Researcher: The target is small ribosomal subunit protein bS6 from Prochlorococcus: MSEQPYYETMYILRPDIPEEEVDSHLKKYSEILEKSETEVLDSQMRGKRRLAYPIAKHKEGIYVQLSHKGNGQQVATLERAMRLSEDVIRYITVKQDGPLPTPKPTSKENEPEKEEVKPTEEKTESPSKDEKKEDSKE

The starting design is a 93-residue minibinder: SEEERLKELAEELVEYMLSIYYDFPEFQDKRSEKFFKEIVENAMEEFGITAKEAEELLKLFLKEPDNYSEEEKAIVEYFIKAVKELIEEEENQ

Predicted starting complex, target first:
Amino acid sequence: MSEQPYYETMYILRPDIPEEEVDSHLKKYSEILEKSETEVLDSQMRGKRRLAYPIAKHKEGIYVQLSHKGNGQQVATLERAMRLSEDVIRYITVKQDGPLPTPKPTSKENEPEKEEVKPTEEKTESPSKDEKKEDSKE
Amino acid sequence: SEEERLKELAEELVEYMLSIYYDFPEFQDKRSEKFFKEIVENAMEEFGITAKEAEELLKLFLKEPDNYSEEEKAIVEYFIKAVKELIEEEENQ
Repeated sequence: MSEQPYYETMYILRPDIPEEEVDSHLKKYSEILEKSETEVLDSQMRGKRRLAYPIAKHKEGIYVQLSHKGNGQQVATLERAMRLSEDVIRYITVKQDGPLPTPKPTSKENEPEKEEVKPTEEKTESPSKDEKKEDSKE
Repeated sequence: SEEERLKELAEELVEYMLSIYYDFPEFQDKRSEKFFKEIVENAMEEFGITAKEAEELLKLFLKEPDNYSEEEKAIVEYFIKAVKELIEEEENQ
């Protein structure tokens, strides 16, 4: 029962490219990985997001997630292709220790709020005065 | 002057690294030294600098970081730790 390490690449495309060019990038990088004998585990557009620090006049970018399993040598080839592209603003690859991702990261459901954050009734401090303390002594 | 040029480069380097940190929150694991190392390596490629040069610039930045939050300064300390690890790895290879 060993962990199956994998690589997770995130890259950001210029927000003003047509959708056809976004799809072209997804296909290009998957093909690069396949030619490097690398298994593509997941490749999905995560949508447009606001950048934390605007770069090259872009305040937004289209995020794409690309998970792949290989021996690590595929990373340099992949990242070189991204660095040469004028459409890729940023990219990073991080090796992950598993478990392997599933290909449906539905959403950022932050806060499945079960409205019950304070069950009070039990915090009535009893008027346990005394004790003491001491004893004091002192 | 060369001191002013290095200070400007140090700020550019830090802003580049911080932008990657904040632009990819999926990797902000609490103990993800892997993420910090990857940020440093990405910056070294982008700026055309060695790990030793990156360390010097990051330390120069921390001498006068008045325009940055305590959180941002703490993150730069993690970048310096990651750079030191990369330097040690290079010397052992």

How does it sit?

Modeller: Its first three helices meet the target's strands and neighbouring loops. Binder F24 and F27 lie on a hydrophobic patch around target M10 and I92, helix 1 runs past target Y53 and R90, and helix 3 reaches from target R83 to D97. All structures and outcomes here are model predictions, plausible but untested by experiment.

Researcher: What about L13A+K34R? L13 in helix 1 has no steady target contact, while K34 in helix 3 forms a salt bridge with target D97.

Modeller: This mutant is more likely to bind, by the model, and becomes the baseline. A13 makes no steady contact either. R34 keeps the bridge and adds a hydrogen bond to the target's K95 backbone. Arginine's extra donors may explain the gain, though neither substitution is isolated.

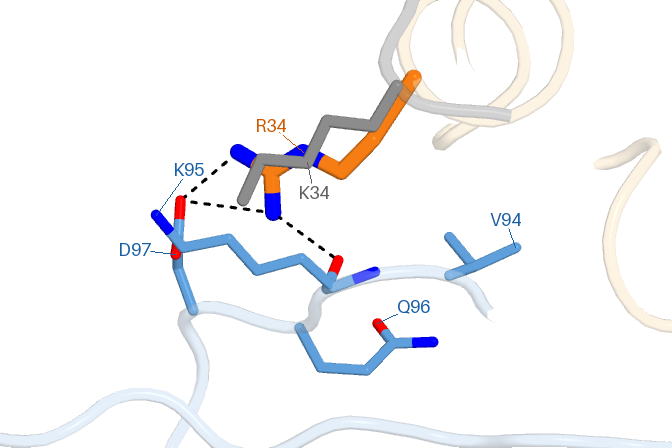
K34R near target K95 and D97, with the old side chain gray, the new one orange and target residues blue. Throughout, dashed lines are the polar contacts of just the one model drawn; the description keeps to bonds found in a majority of the models.

Researcher: And E38R? That helix 3 glutamate lies against target I92, T93 and V94.

Modeller: Binding is again predicted to be more likely, so R38 joins the baseline. It still rests on I92 and V94, hydrogen-bonds to the T93 backbone and forms a salt bridge with target E79. A long, positive side chain seems able to cover the strand and reach the acid too.

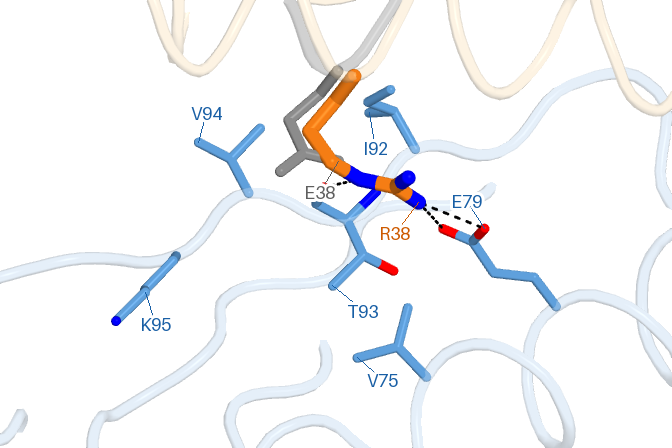
E38R with target E79, I92, T93 and V94.

Researcher: Take S19L+F27V. S19 in helix 1 touches target Y53 and hydrogen-bonds to R90. F27 in helix 2 covers target E8, M10, I92 and V94.

Modeller: The model makes this far less likely to bind. L19 touches target Y53, I55 and R90 but cannot form the hydrogen bond, and the short V27 has no steady contact. Either loss could be responsible.

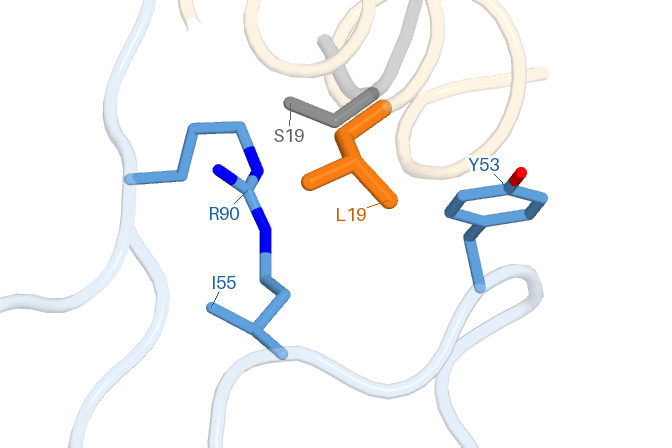
S19L with target Y53, I55 and R90.

Researcher: What does F27L alone do to that same patch?

Modeller: It is less likely to bind, by the model. L27 retains only target M10. Leucine is hydrophobic, but apparently lacks the ring's breadth and reach.

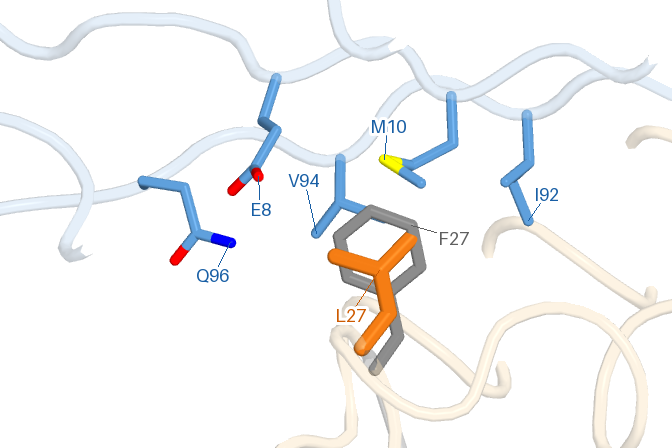
F27L with target E8, M10, I92 and V94.

Researcher: How about S19N+R34W? The serine bonds to target R90, and the arginine to D97 and the K95 backbone.

Modeller: Predicted binding becomes far less likely. N19 touches target Y53 and R90 without the hydrogen bond, and W34 merely leans on K95. Losing polar links at both sites is the probable cost.

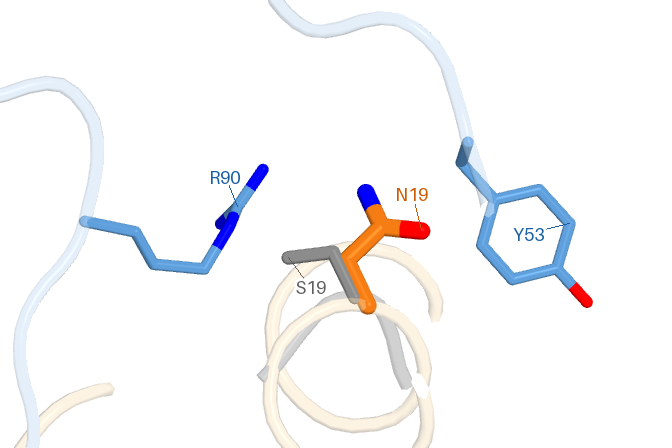
S19N with target Y53 and R90.

Researcher: Consider D23K in helix 1. D23 touches target L51 and hydrogen-bonds to the backbone of A52 and Y53, while its own backbone bonds to target Y63.

Modeller: The mutant is computed to be less likely to bind. K23 keeps those bonds and adds contact with target I12 and R90, so lost contacts don't explain it. A positive charge beside R90 may be unfavorable.

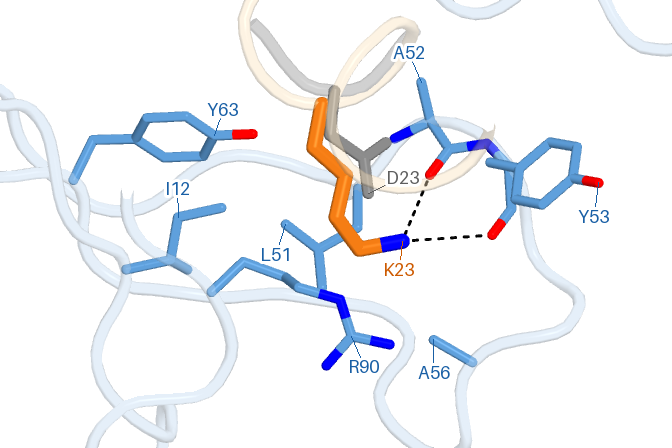
D23K with target I12, L51, A52, Y53, Y63 and R90.

Researcher: And E72Q, in helix 5? In the baseline, E72 only grazes target Y53.

Modeller: The model finds it about as likely to bind, and the baseline stays. Q72 is just as peripheral, so the charge probably contributes little.

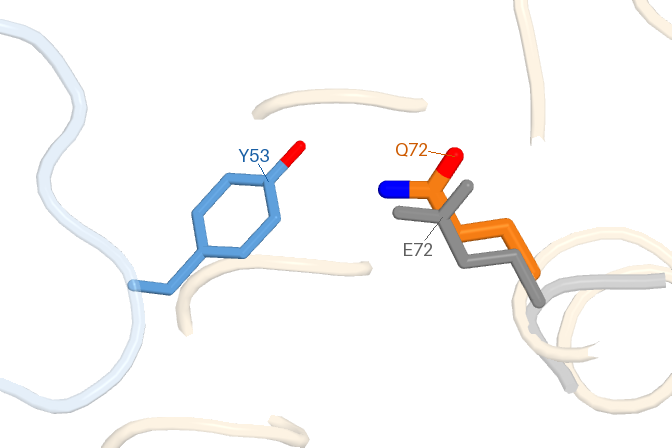
E72Q beside target Y53.

Researcher: What of Y16D+F27M? Y16 in helix 1 rests on target R90, and F27 spans the patch from target E8 to V94.

Modeller: That pair is less likely to bind, by the model. M27 keeps phenylalanine's partners, while D16 leaves R90 and only brushes target I55. Losing a ring against arginine may be the cost, although flexible methionine could also fit less well.

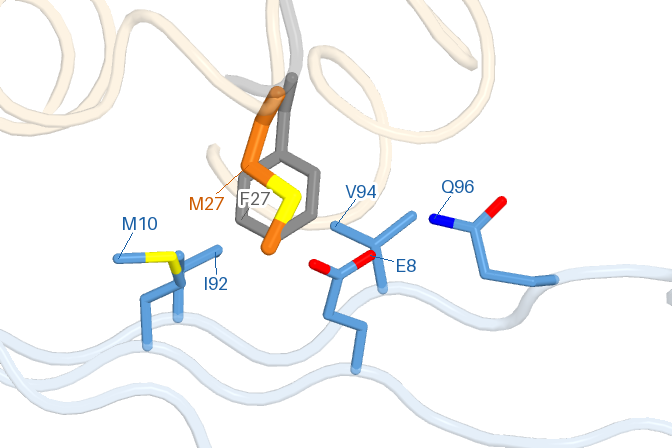
F27M with target E8, M10, I92 and V94.

Researcher: Then Y16K+E26M? Y16 lies on target R90, while E26 in helix 2 touches target M10 and pairs with R49.

Modeller: The predicted chance of binding falls. K16 puts a like charge near R90, and M26 keeps M10 but loses the salt bridge. Both plausibly suit this arginine-rich surface poorly.

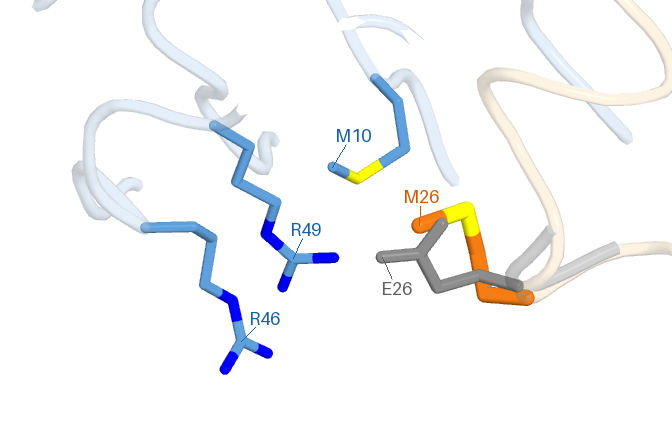
E26M with target M10, R46 and R49.

Researcher: What if E72D shortens the acid at the edge of target Y53?

Modeller: Binding is predicted to be about equally likely. D72 also scarcely meets Y53, so length seems unimportant here.

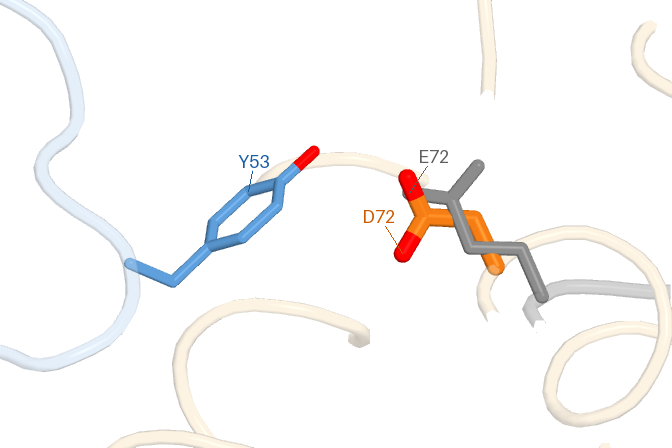
E72D beside target Y53.

Researcher: And E72K, reversing the charge at that light contact?

Modeller: The model sees essentially no change. K72 still just skims target Y53, which suggests this position lies outside the working interface.

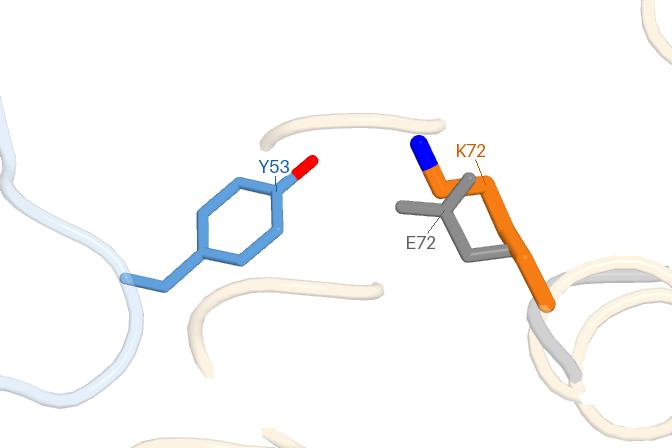
E72K beside target Y53.

Researcher: How does Y22A+R34N fare? Y22 in helix 1 touches target Y53, and R34 holds target D97 and the K95 backbone.

Modeller: It is less likely to bind, by the model. A22 still touches Y53, but N34 loses both links and hardly reaches target V94 and K95. Binder K30 gains a hydrogen bond to target Q96, apparently too little to offset the lost bridge or the smaller side chain at 22.

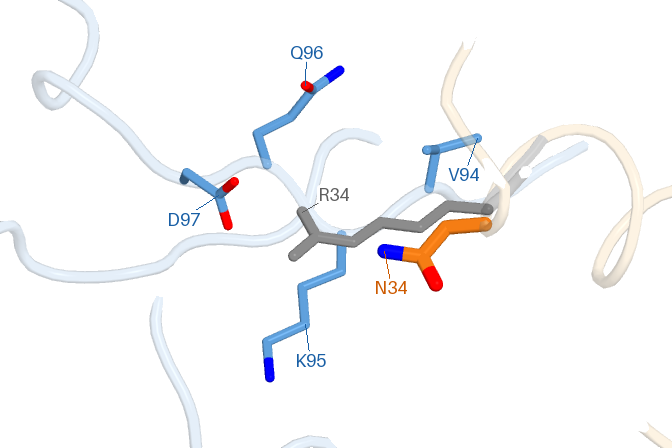
R34N with target V94, K95, Q96 and D97.

Researcher: Take Y16I+F24Y. Y16 rests on target R90. F24, in the loop after helix 1, nestles among target M10, Y11, I12, Y63, R90, Y91 and I92.

Modeller: This mutant is far less likely to bind in the prediction. I16 has no steady contact, Y24 loses Y11 and Y91, and binder L18 and Y22 come off target Y53. The pocket may have no room for a hydroxyl, but its effect cannot be separated from the lost ring at 16.

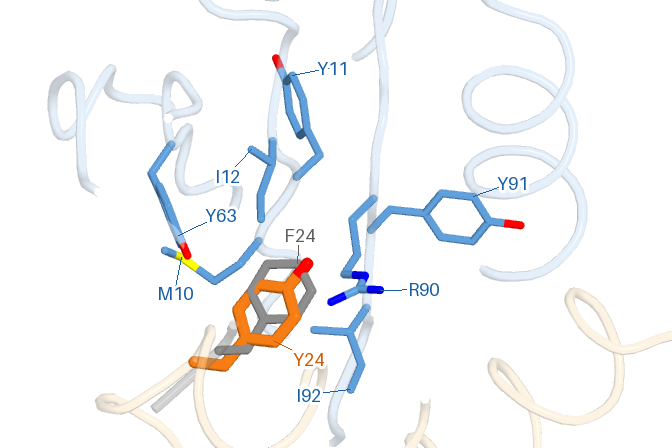
F24Y with target M10, Y11, I12, Y63, R90, Y91 and I92.

Researcher: What about F27Y, where the ring covers target E8, M10, I92 and V94?

Modeller: By the model, it is about as likely to bind, so F27 stays. Y27 gives up M10, keeps the others and hydrogen-bonds to E8, perhaps an even trade.

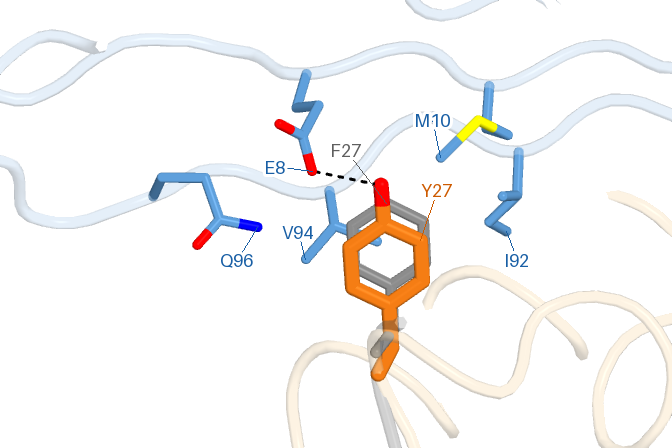
F27Y with target E8, M10, I92 and V94.

Researcher: And D23N? The aspartate touches target L51 and bonds to A52, Y53 and Y63.

Modeller: The model rates it more likely to bind, and N23 enters the baseline. It keeps those bonds and now also packs against Y53. Binder E15 gains a hydrogen bond to Y53, and binder I20 touches target R90. A compact, neutral amide that both donates and accepts hydrogen bonds probably suits this loop's backbone better than a charged group.

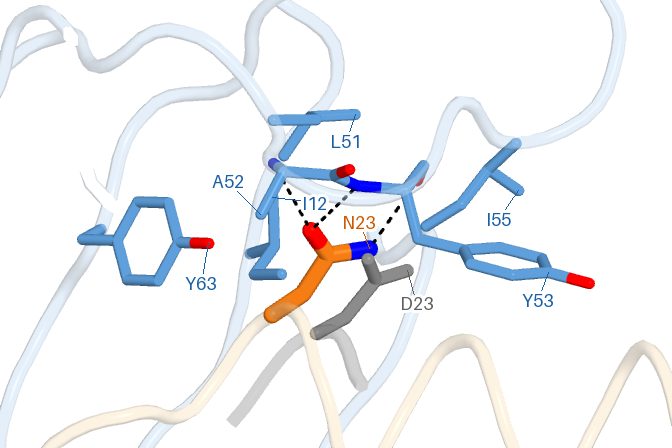
D23N with target L51, A52, Y53 and Y63.

Researcher: What happens with N23L+F27L? N23 bonds to the target's A52 and Y53 backbone, and F27 covers the patch around target M10 and I92.

Modeller: Binding becomes less likely, by the model. L23 touches target I12, L51, I55 and R90 but loses both bonds to the loop, and L27 only skirts target I92, V94 and Q96. F27L was already unfavorable alone, so the share due to N23L is uncertain.

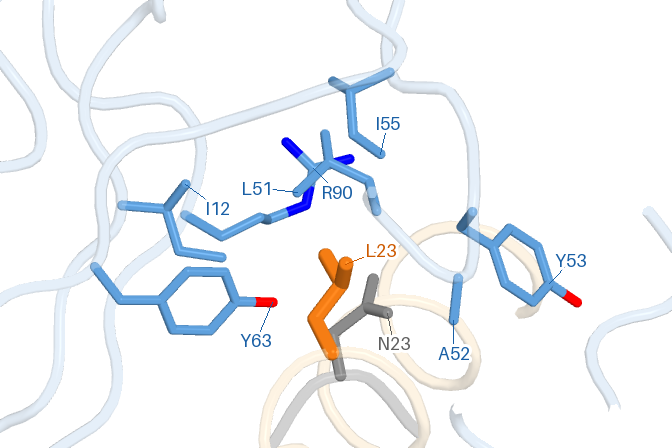
N23L with target I12, L51, A52, Y53, I55 and R90.

Researcher: And S19T+N23R? S19 touches target Y53 and I55 and bonds to R90, while N23 grips the target loop at A52 and Y53.

Modeller: The prediction is that it is far less likely to bind. T19 loses the R90 bond despite its hydroxyl. R23 spreads along the loop but loses the A52 bond, and binder E15 no longer bonds to Y53. Extra bulk at either position may upset a close fit.

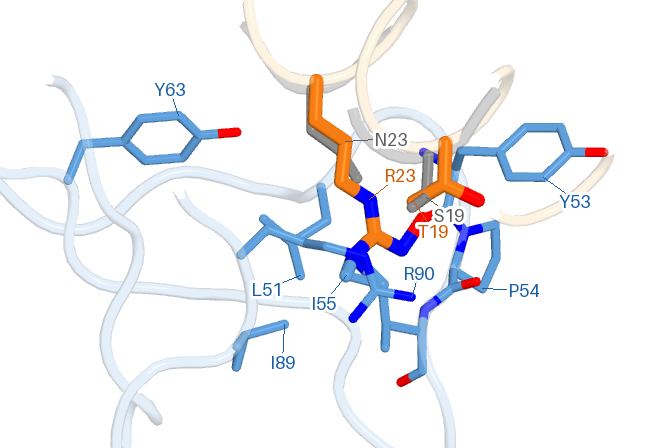
S19T+N23R with target L51, Y53, P54, I55 and R90.

Researcher: How about L18E? This helix 1 leucine leans on target Y53.

Modeller: The modelled likelihood of binding holds about steady, and L18 stays. E18 touches and hydrogen-bonds to Y53 while binder E15 loses its own bond there, so one bond seems simply to replace another.

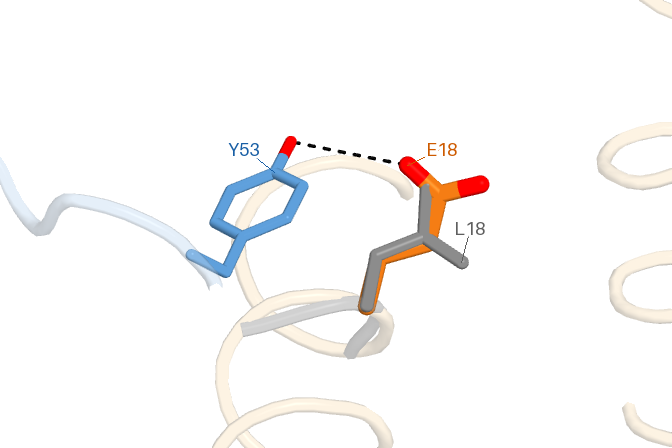
L18E beside target Y53.

Researcher: And E15R+Y16F in helix 1? E15 touches and bonds to target Y53, and Y16 lies on target R90.

Modeller: It is about as likely to bind, by the model, and is not carried forward. R15 hardly meets Y53, while F16 stays on R90. Unless the effects cancel, neither the E15 bond nor the Y16 hydroxyl matters much.

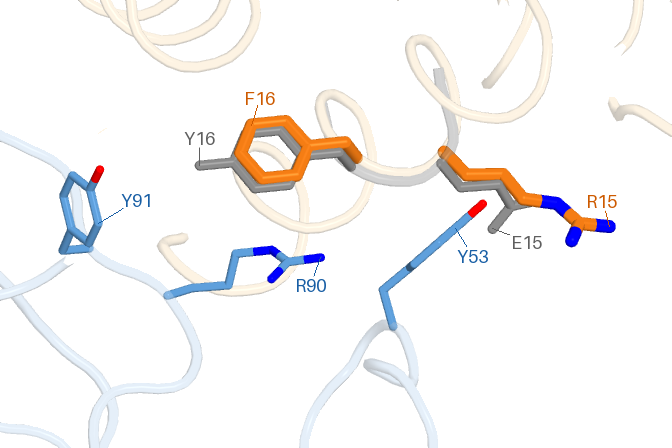
E15R+Y16F with target Y53 and R90.

Researcher: Which design comes out best overall?

Modeller: The one with L13A+D23N+K34R+E38R. It is far more likely to bind than the start, by the model, and its predicted interface is confident. Its sequence is: SEEERLKELAEEAVEYMLSIYYNFPEFQDKRSERFFKRIVENAMEEFGITAKEAEELLKLFLKEPDNYSEEEKAIVEYFIKAVKELIEEEENQ

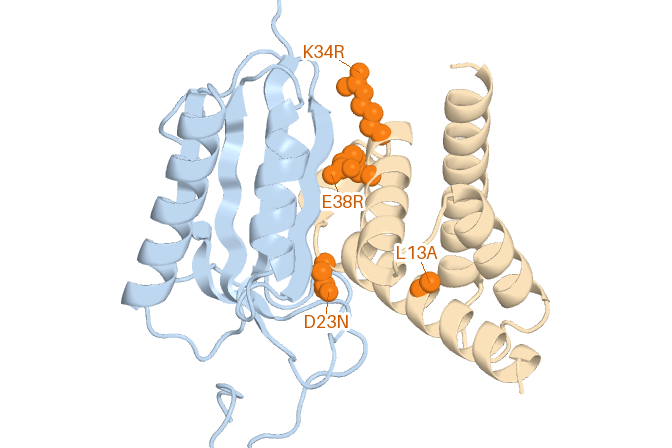
The final complex, with the target pale blue, the binder pale orange and side chains that differ from the start as orange spheres.

Researcher: So what does this target want from a binder?

Modeller: The predictions favor aromatic rings on its hydrophobic patch: phenylalanine at binder position 24, and phenylalanine or tyrosine at 27. They favor asparagine at 23 against the target's A52 and Y53 backbone, and arginine at 38 reaching target E79. With less certainty, because those substitutions came in pairs, they favor arginine at 34 for target D97, glutamate at 26 for target R49, and serine at 19 plus a ring at 16 for target R90.

They disfavor leucine at 27, lysine at 23 and probably positive charge near R90 generally. Every mutant that replaces S19 or F24 is predicted to do far worse, though each carries another substitution too. Binder positions 15, 18 and especially 72 appear tolerant.